Mutating an antibody Fv against PTS sugar transporter subunit IIB

The target was PTS sugar transporter subunit IIB from unclassified Anaerolineae, possibly a single domain of it: MEIKTACGAGQGSSLVLRMWTEDVVKEMGIEARVESMDVSAARSAKCDLVLTSKALVEVVSSPNHETRWVTNYIDKVSIREQLEAFCDGHGISYKKKGE

The starting Fv, with each chain numbered sequentially: VH: EVQLVQSGAEVKKPGASVKVSCKASGYDFTRGALYWVRQAPGQGLEWIGEIIPVINQKNFNEKFKSRATLTVDTSTSTAYLELSSLRSEDTAVYYCARYSGFKYWGQGTLVTVSS VL: DIQMTQSPSSLSASVGDRVTITCKASQNIDLLLAWFQQKPGKAPKGLIRSASTLLSGVPSRFSGSGSGTDFTLTISSLQPEDFATYYCQQDSSFPYTFGQGTKVEIK

The predicted pose of the binder on its target:
Amino acid sequence: MEIKTACGAGQGSSLVLRMWTEDVVKEMGIEARVESMDVSAARSAKCDLVLTSKALVEVVSSPNHETRWVTNYIDKVSIREQLEAFCDGHGISYKKKGE
Amino acid sequence: EVQLVQSGAEVKKPGASVKVSCKASGYDFTRGALYWVRQAPGQGLEWIGEIIPVINQKNFNEKFKSRATLTVDTSTSTAYLELSSLRSEDTAVYYCARYSGFKYWGQGTLVTVSS
Amino acid sequence: DIQMTQSPSSLSASVGDRVTITCKASQNIDLLLAWFQQKPGKAPKGLIRSASTLLSGVPSRFSGSGSGTDFTLTISSLQPEDFATYYCQQDSSFPYTFGQGTKVEIK
């Protein structure tokens, strides 16, 4: 599956969210490609999931993808909760926490 | 309730600049985006550009990019459009709108450019 | 730039009529289309986003359909307050562009 991260204009916060999301995807044992994306391009992006922040969710939301936002993008718990919810809604199996 | 209140009508000469303000209330100004649209008398709508306040990111219609400046002042929840090197064809009503949902528009600001 | 072409440019209708307005994009815009209503001397008002999603507070007689390049706004039973100009707008790529408008007048 394809996941885009779109949560900031600069280099730091977008890259951090991408990095932590990649880690959580690996820990969950799911096959996904995670890439950061410019916020302005995210709405028209065709992908499975866009992860963003609360401030940007309305900007990036689109029928071209599911959109979820995290409370803290340096917190793998927050990211994992959103990825688990996405997987549960789509019947995608994953490793439980602590496996 | 969400409100966008714009500055009053302006009359300018060709070559001048105009700065239109859009004061937002009733929502978290740092959420979403604001965009600017104009409408010449008897004509349709033309998108000028947008600003995303939380990241200060701006996107322009290339037609206006060299003459338009978009800014925000988050302390007053106010967005600004400045258009320079005005021509008579810039005569229009200028609207700000909250991008999310397109439900909330300012009342419009008439800018008249005449010699 | 993506051109948005509306048909018809104007129409006359009576209260209770079913009104259909079309909008064609010059290239694929997926579902990234919105519809607006504008009355004389007023700011535009959003009706529909994402081709078919009705905005809150908009009467259910308004509906939108279509995808790709061909889109339709339908008013199932025209009311006196619906006499206005209607615009489509794509938000797929910059610059965002509007159709030229469709004026709905009382017969």

All structures and binding outcomes here were predicted by computer, and none was measured experimentally.

Trial 1. Mutating light-chain aspartate 91 to asparagine and phenylalanine 94 to histidine was predicted to weaken binding, so the starting design remained the parent. In CDR-L3, Phe94 had packed against the target's Ser40, which the smaller, more polar histidine only grazed. Asp91 had brushed the target's Arg43, whereas neutral Asn91 made no lasting contact. Poorer packing or the lost charge could have been responsible.

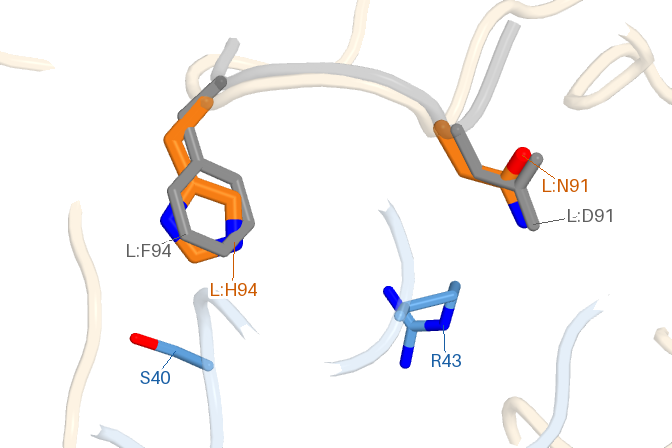
Light-chain phenylalanine 94 to histidine and aspartate 91 to asparagine near target Ser40 and Arg43, with old side chains gray, new ones orange and target residues blue. The close-ups each come from a single predicted structure, whose polar contacts are dashed; some don't hold up in repeat predictions, and the text doesn't count them.

Trial 2. Changing heavy-chain glutamine 57 to leucine and arginine 98 to valine was predicted to destabilize the complex severely, and both were discarded. Gln57 in CDR-H2 had hydrogen-bonded to the target's Asp38 and Ser40, and Arg98 in CDR-H3 had formed a salt bridge with its Glu58. Hydrocarbon side chains can do neither, which may explain why the variant could not be placed reliably on the target.

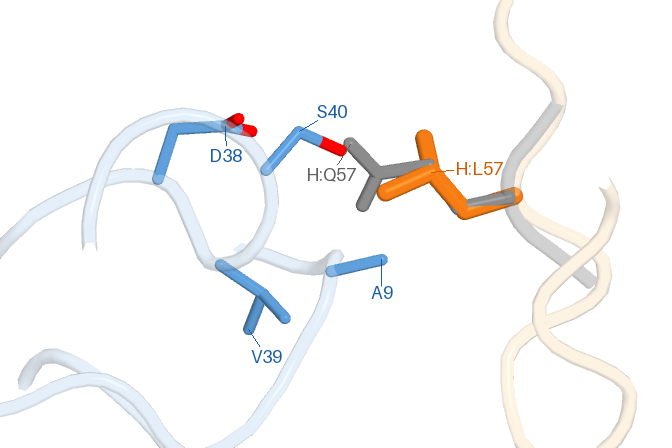
Heavy-chain glutamine 57 to leucine, overlaid on the parent's pose near target Asp38, Val39 and Ser40.

Trial 3. With heavy-chain arginine 31 to phenylalanine, heavy-chain glycine 101 to asparagine and light-chain serine 92 to asparagine, predicted affinity increased, and this variant became the parent. Arg31 in CDR-H1 had made a salt bridge with the target's Glu58 and a hydrogen bond to the backbone of its Lys54, but had also held a positive charge near that lysine. Phe31 gave up both bonds and kept the packing on Lys54 and Ala55, plausibly relieving repulsion. Heavy-chain position 101 still had no stable contact, and light-chain position 92 still only skimmed the target's Ser44. Light-chain Asp91 also gained a salt bridge with the target's Arg43, so no one change could be credited.

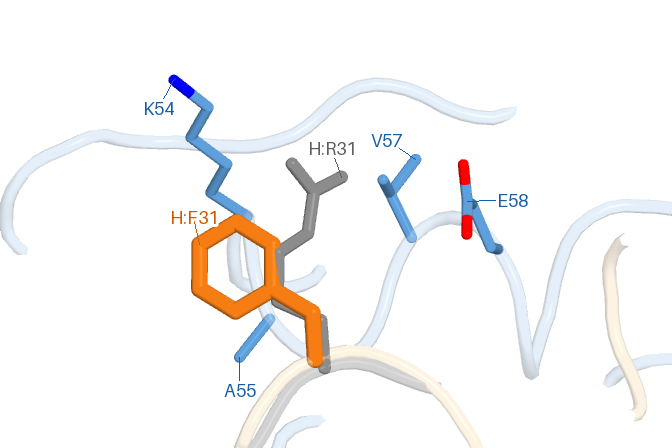
Heavy-chain arginine 31 to phenylalanine beside target Lys54, Ala55 and Glu58.

Trial 4. Heavy-chain asparagine 59 to leucine, with light-chain aspartate 30 to arginine and phenylalanine 94 to threonine, sharply decreased predicted affinity. The parent was kept, and the variant had no dependable binding mode. Asp30 in CDR-L1 had paired with the target's Lys46 and packed on its Asn64, so arginine probably turned attraction into repulsion. The other mutations removed the hydrogen bond of Asn59 and the aromatic packing of Phe94, both with the target's Ser40.

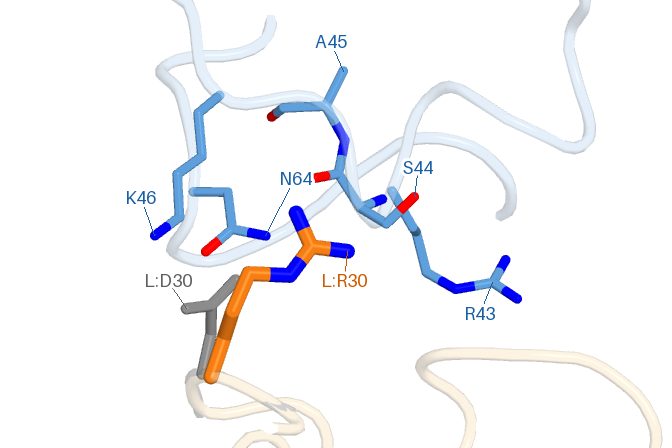
Light-chain aspartate 30 to arginine, overlaid on the parent's pose near target Lys46 and Asn64.

Trial 5. Mutating heavy-chain isoleucine 52 to asparagine and asparagine 59 to methionine was predicted to weaken binding greatly, and neither was retained. The model could not settle on a pose. In the parent, Ile52 of CDR-H2 lay loosely against the target's Val39, Ser40, Leu56 and Val59, a mostly nonpolar patch likely to suit an amide poorly. Methionine, like leucine before it, was a poor substitute for the hydrogen bond from Asn59 to the target's Ser40.

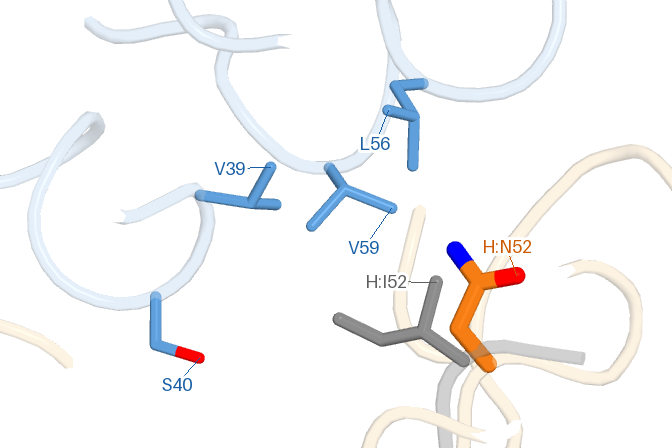
Heavy-chain isoleucine 52 to asparagine, overlaid on the parent's pose near target Val39, Leu56 and Val59.

Trial 6. The pairing of heavy-chain threonine 30 to asparagine with heavy-chain arginine 98 to tyrosine was predicted to destabilize the complex strongly, leaving the parent in place. No trustworthy pose emerged. Thr30 in CDR-H1 had made only glancing contact with the target's Ala55, so the likelier cause was the loss of the Arg98 salt bridge to the target's Glu58. Neither tyrosine nor the earlier valine supplied a positive charge.

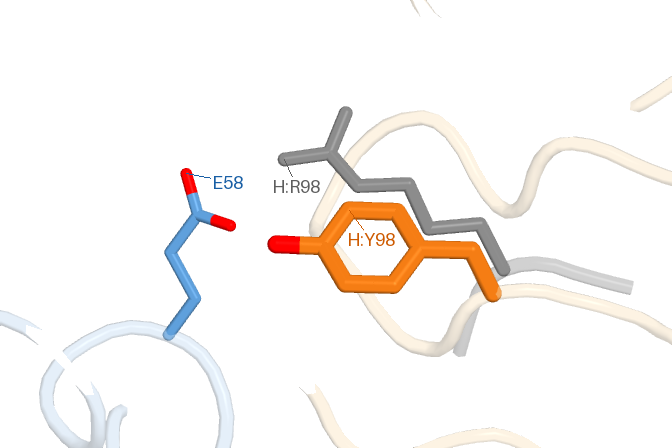
Heavy-chain arginine 98 to tyrosine, overlaid on the parent's pose near target Glu58.

Trial 7. After heavy-chain glycine 32 to phenylalanine and light-chain leucine 32 to valine, predicted affinity fell steeply, and both were dropped. Gly32 in CDR-H1 had made a backbone-to-backbone hydrogen bond with the target's Ala55, a close approach that may leave no room for a ring. Leu32 in CDR-L1 had packed on the target's Ser44 and Pro63, which the shorter valine might not reach. The variant's pose was too uncertain to check either idea.

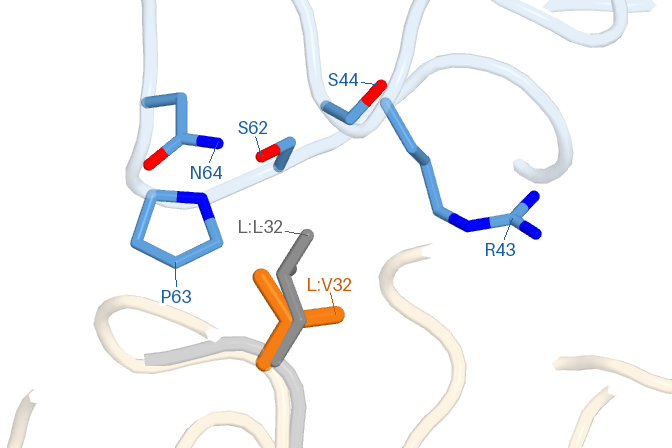
Light-chain leucine 32 to valine, overlaid on the parent's pose near target Ser44 and Pro63.

Trial 8. Heavy-chain glycine 32 to leucine, heavy-chain glutamine 57 to glutamate and light-chain asparagine 92 to aspartate were together predicted to weaken binding drastically. The parent stood, and again no reliable complex was found. Leucine may have crowded the backbone contact of Gly32 with the target's Ala55. Glutamate put a negative charge where Gln57 had bonded to the target's Ser40 and acidic Asp38, while Asn92 had had little contact to lose.

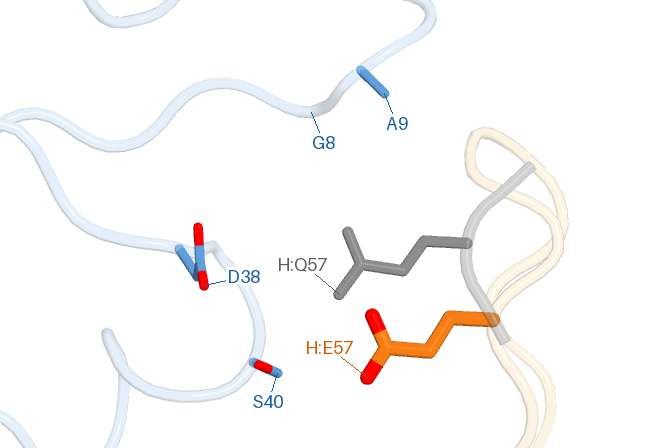
Heavy-chain glutamine 57 to glutamate near target Asp38 and Ser40.

Trial 9. Combining heavy-chain phenylalanine 31 to lysine with light-chain asparagine 92 to aspartate decreased predicted affinity, so neither was carried forward. Lys31 still packed on the target's Ala55, but lost the packing on its Lys54 and brought a positive charge back beside that residue. Asp92 grazed the target's Ser44 just as Asn92 had, making position 31 the more likely source of the loss.

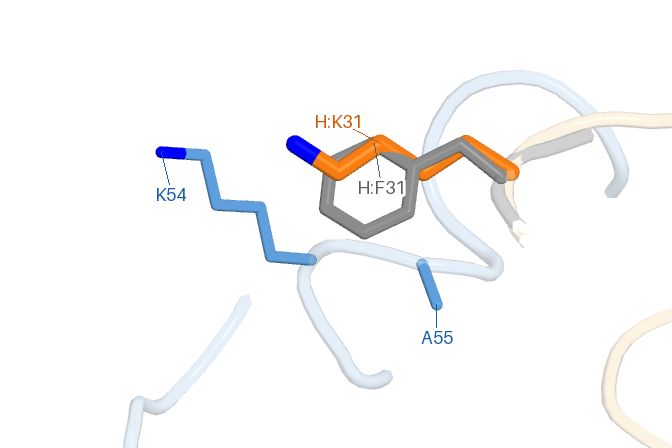
Heavy-chain phenylalanine 31 to lysine beside target Lys54 and Ala55.

Trial 10. Heavy-chain phenylalanine 31 to histidine and light-chain aspartate 91 to leucine were predicted to stabilize the complex, and both entered the new parent. His31, a mostly neutral ring, preserved the packing on the target's Lys54 and Ala55. Leu91 made no persistent contact and gave up the salt bridge to the target's Arg43, but heavy-chain Glu50 formed one instead. Heavy-chain Ser100 meanwhile lost its hydrogen bond and packing with the target's Glu58. These exchanges did not clearly explain the gain.

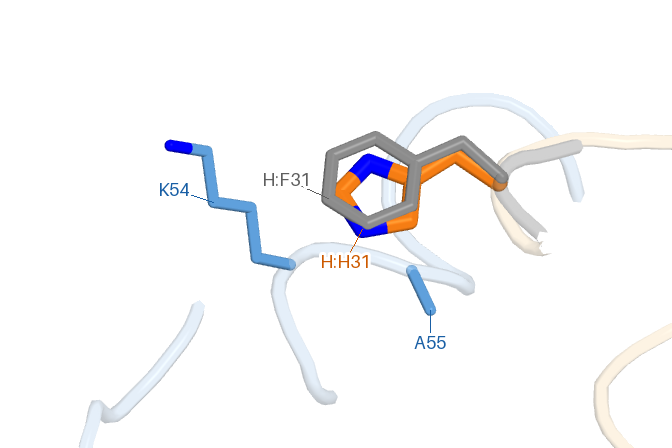
Heavy-chain phenylalanine 31 to histidine beside target Lys54 and Ala55.

Trial 11. Changing heavy-chain glutamine 57 to glutamate, heavy-chain tyrosine 99 to phenylalanine and light-chain tyrosine 96 to phenylalanine was predicted to destabilize the complex, and the parent was retained. Both tyrosines, in CDR-H3 and CDR-L3, had hydrogen-bonded to the target's Arg43. The phenylalanines packed against it, with Phe99 also keeping contact with the target's Val59, but lacked the hydroxyls for those bonds. Glu57 lost the hydrogen bond to the target's Ser40 as well. Packing alone apparently did not make up for the missing polar contacts.

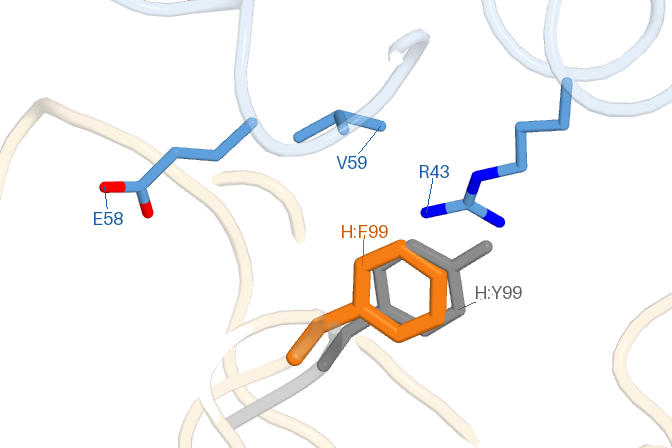
Heavy-chain tyrosine 99 to phenylalanine near target Arg43 and Val59.

Trial 12. With heavy-chain threonine 30 to isoleucine, heavy-chain glycine 32 to leucine and light-chain leucine 32 to isoleucine, predicted affinity dropped markedly, and all were rejected. As with every replacement of Gly32, no credible pose remained, consistent with a tight fit against the target's Ala55. Thr30 had merely brushed that alanine. Isoleucine, which like valine branches near the backbone, may also have disturbed the packing of light-chain Leu32 on the target's Ser44 and Pro63.

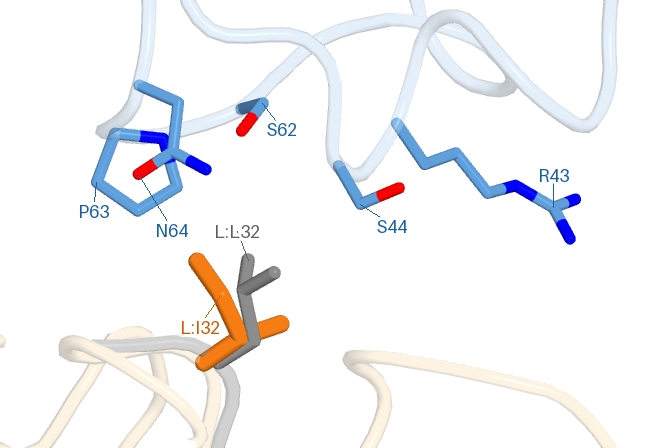
Light-chain leucine 32 to isoleucine, overlaid on the parent's pose near target Ser44 and Pro63.

Trial 13. Heavy-chain isoleucine 52 to leucine, with light-chain aspartate 30 to glutamate and leucine 31 to serine, was predicted to weaken binding substantially, and the parent was unchanged. The Fv adopted a different pose, with Leu52 against the target's Glu58 and Ser61 instead of Val59. Glu30 kept its charge but lost both the salt bridge to the target's Lys46 and the hydrogen bond to its Asn64. Ser31 only skimmed Lys46, whereas Leu31 had packed on the target's Pro63. Side-chain length and shape seemed to matter, although the shift obscured each mutation's share.

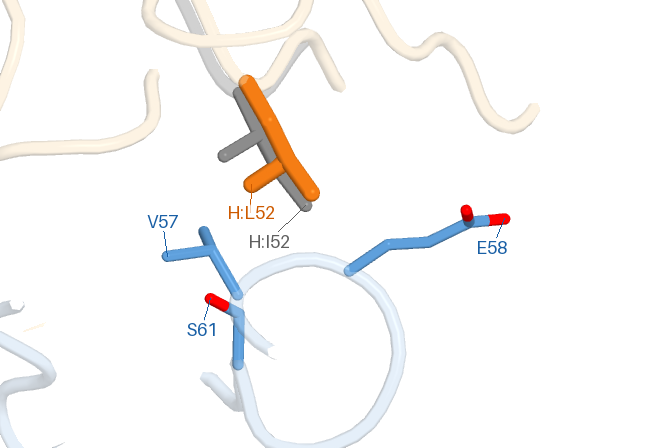
Heavy-chain isoleucine 52 to leucine near target Glu58 and Ser61, with the parent overlaid on the variant's pose.

Trial 14. Mutating heavy-chain serine 100 to arginine, light-chain aspartate 30 to glycine and light-chain asparagine 92 to tyrosine caused a large decrease in predicted affinity, and none was kept. The binding mode became uncertain. Glycine removed the side chain with which Asp30 had held the target's Lys46 and Asn64. Ser100 and Asn92 had lightly touched the target's Glu58 and Ser44, respectively, and their bulkier replacements may not have fitted, even though arginine complemented Glu58 in charge.

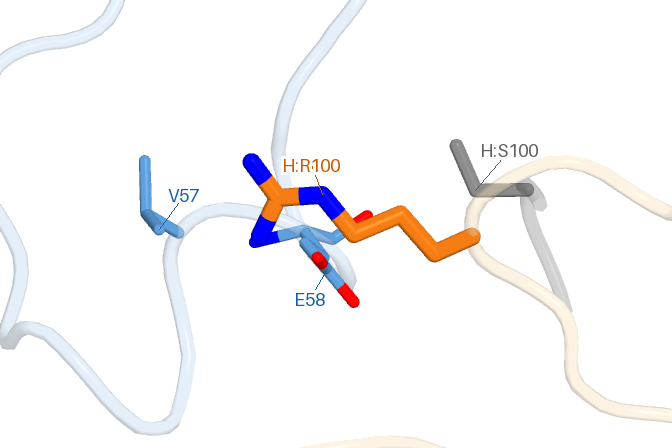
Heavy-chain serine 100 to arginine, overlaid on the parent's pose near target Val57 and Glu58.

Trial 15. Heavy-chain histidine 31 to lysine, heavy-chain glutamine 57 to glutamate and light-chain asparagine 92 to serine were predicted to weaken binding, so the parent stayed. Lys31 kept the packing on the target's Lys54 and Ala55 but again placed like charges together. Glu57 lost its hydrogen bond to the target's Ser40, as did the unmutated heavy-chain Asn59. Ser92 had the same faint contact with the target's Ser44 as before, which pointed toward the heavy-chain mutations.

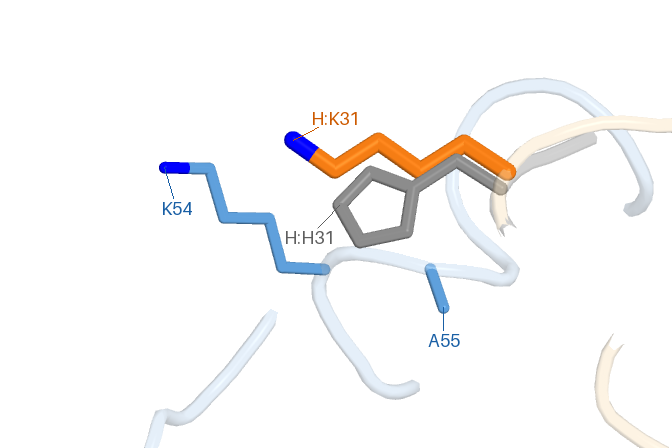
Heavy-chain histidine 31 to lysine beside target Lys54 and Ala55.

The best design was the one from trial 10, carrying heavy-chain His31 and Asn101 and light-chain Leu91 and Asn92. It had a confidently modelled interface and was predicted to bind far more strongly than the starting Fv.

Its sequence was: VH: EVQLVQSGAEVKKPGASVKVSCKASGYDFTHGALYWVRQAPGQGLEWIGEIIPVINQKNFNEKFKSRATLTVDTSTSTAYLELSSLRSEDTAVYYCARYSNFKYWGQGTLVTVSS VL: DIQMTQSPSSLSASVGDRVTITCKASQNIDLLLAWFQQKPGKAPKGLIRSASTLLSGVPSRFSGSGSGTDFTLTISSLQPEDFATYYCQQLNSFPYTFGQGTKVEIK

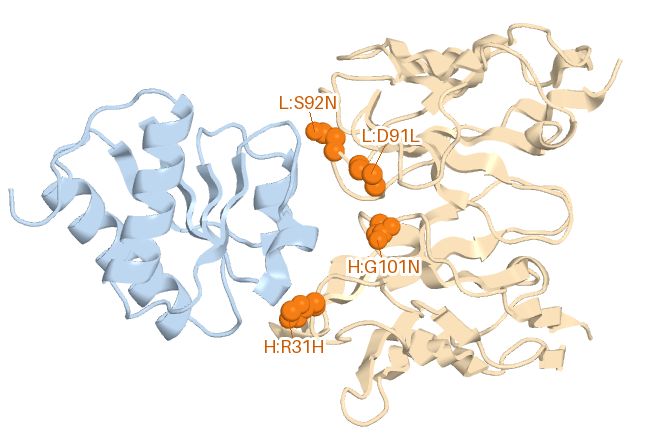
The final complex, with the target pale blue, the Fv pale orange and side chains that differ from the start as orange spheres.

Because mutations were always combined, preferences at single positions remain inferences. The predictions favored a charged partner for each of three target residues: heavy-chain Arg98 for Glu58, light-chain Asp30 for Lys46, and an acid, finally heavy-chain Glu50, for Arg43. They also favored hydroxyls on heavy-chain Tyr99 and light-chain Tyr96 to bond with Arg43, and neutral amides at heavy-chain 57 and 59 to bond with the target's Ser40.

For packing, the predictions favored a largely uncharged ring at heavy-chain 31 against the target's Lys54 and Ala55, with glycine next to it to allow the backbone hydrogen bond. Heavy-chain Ile52, Val54 and Ile55 covered the nonpolar surface around the target's Val39, Leu56 and Val59. Light-chain Leu31 and Leu32 rested on the target's Pro63, and light-chain Phe94 on its Ser40. The changes to avoid, by these predictions, were a positive charge beside the target's Lys54, glutamate at heavy-chain 57, bulk at heavy-chain 32, and any replacement of heavy-chain Arg98 or light-chain Asp30.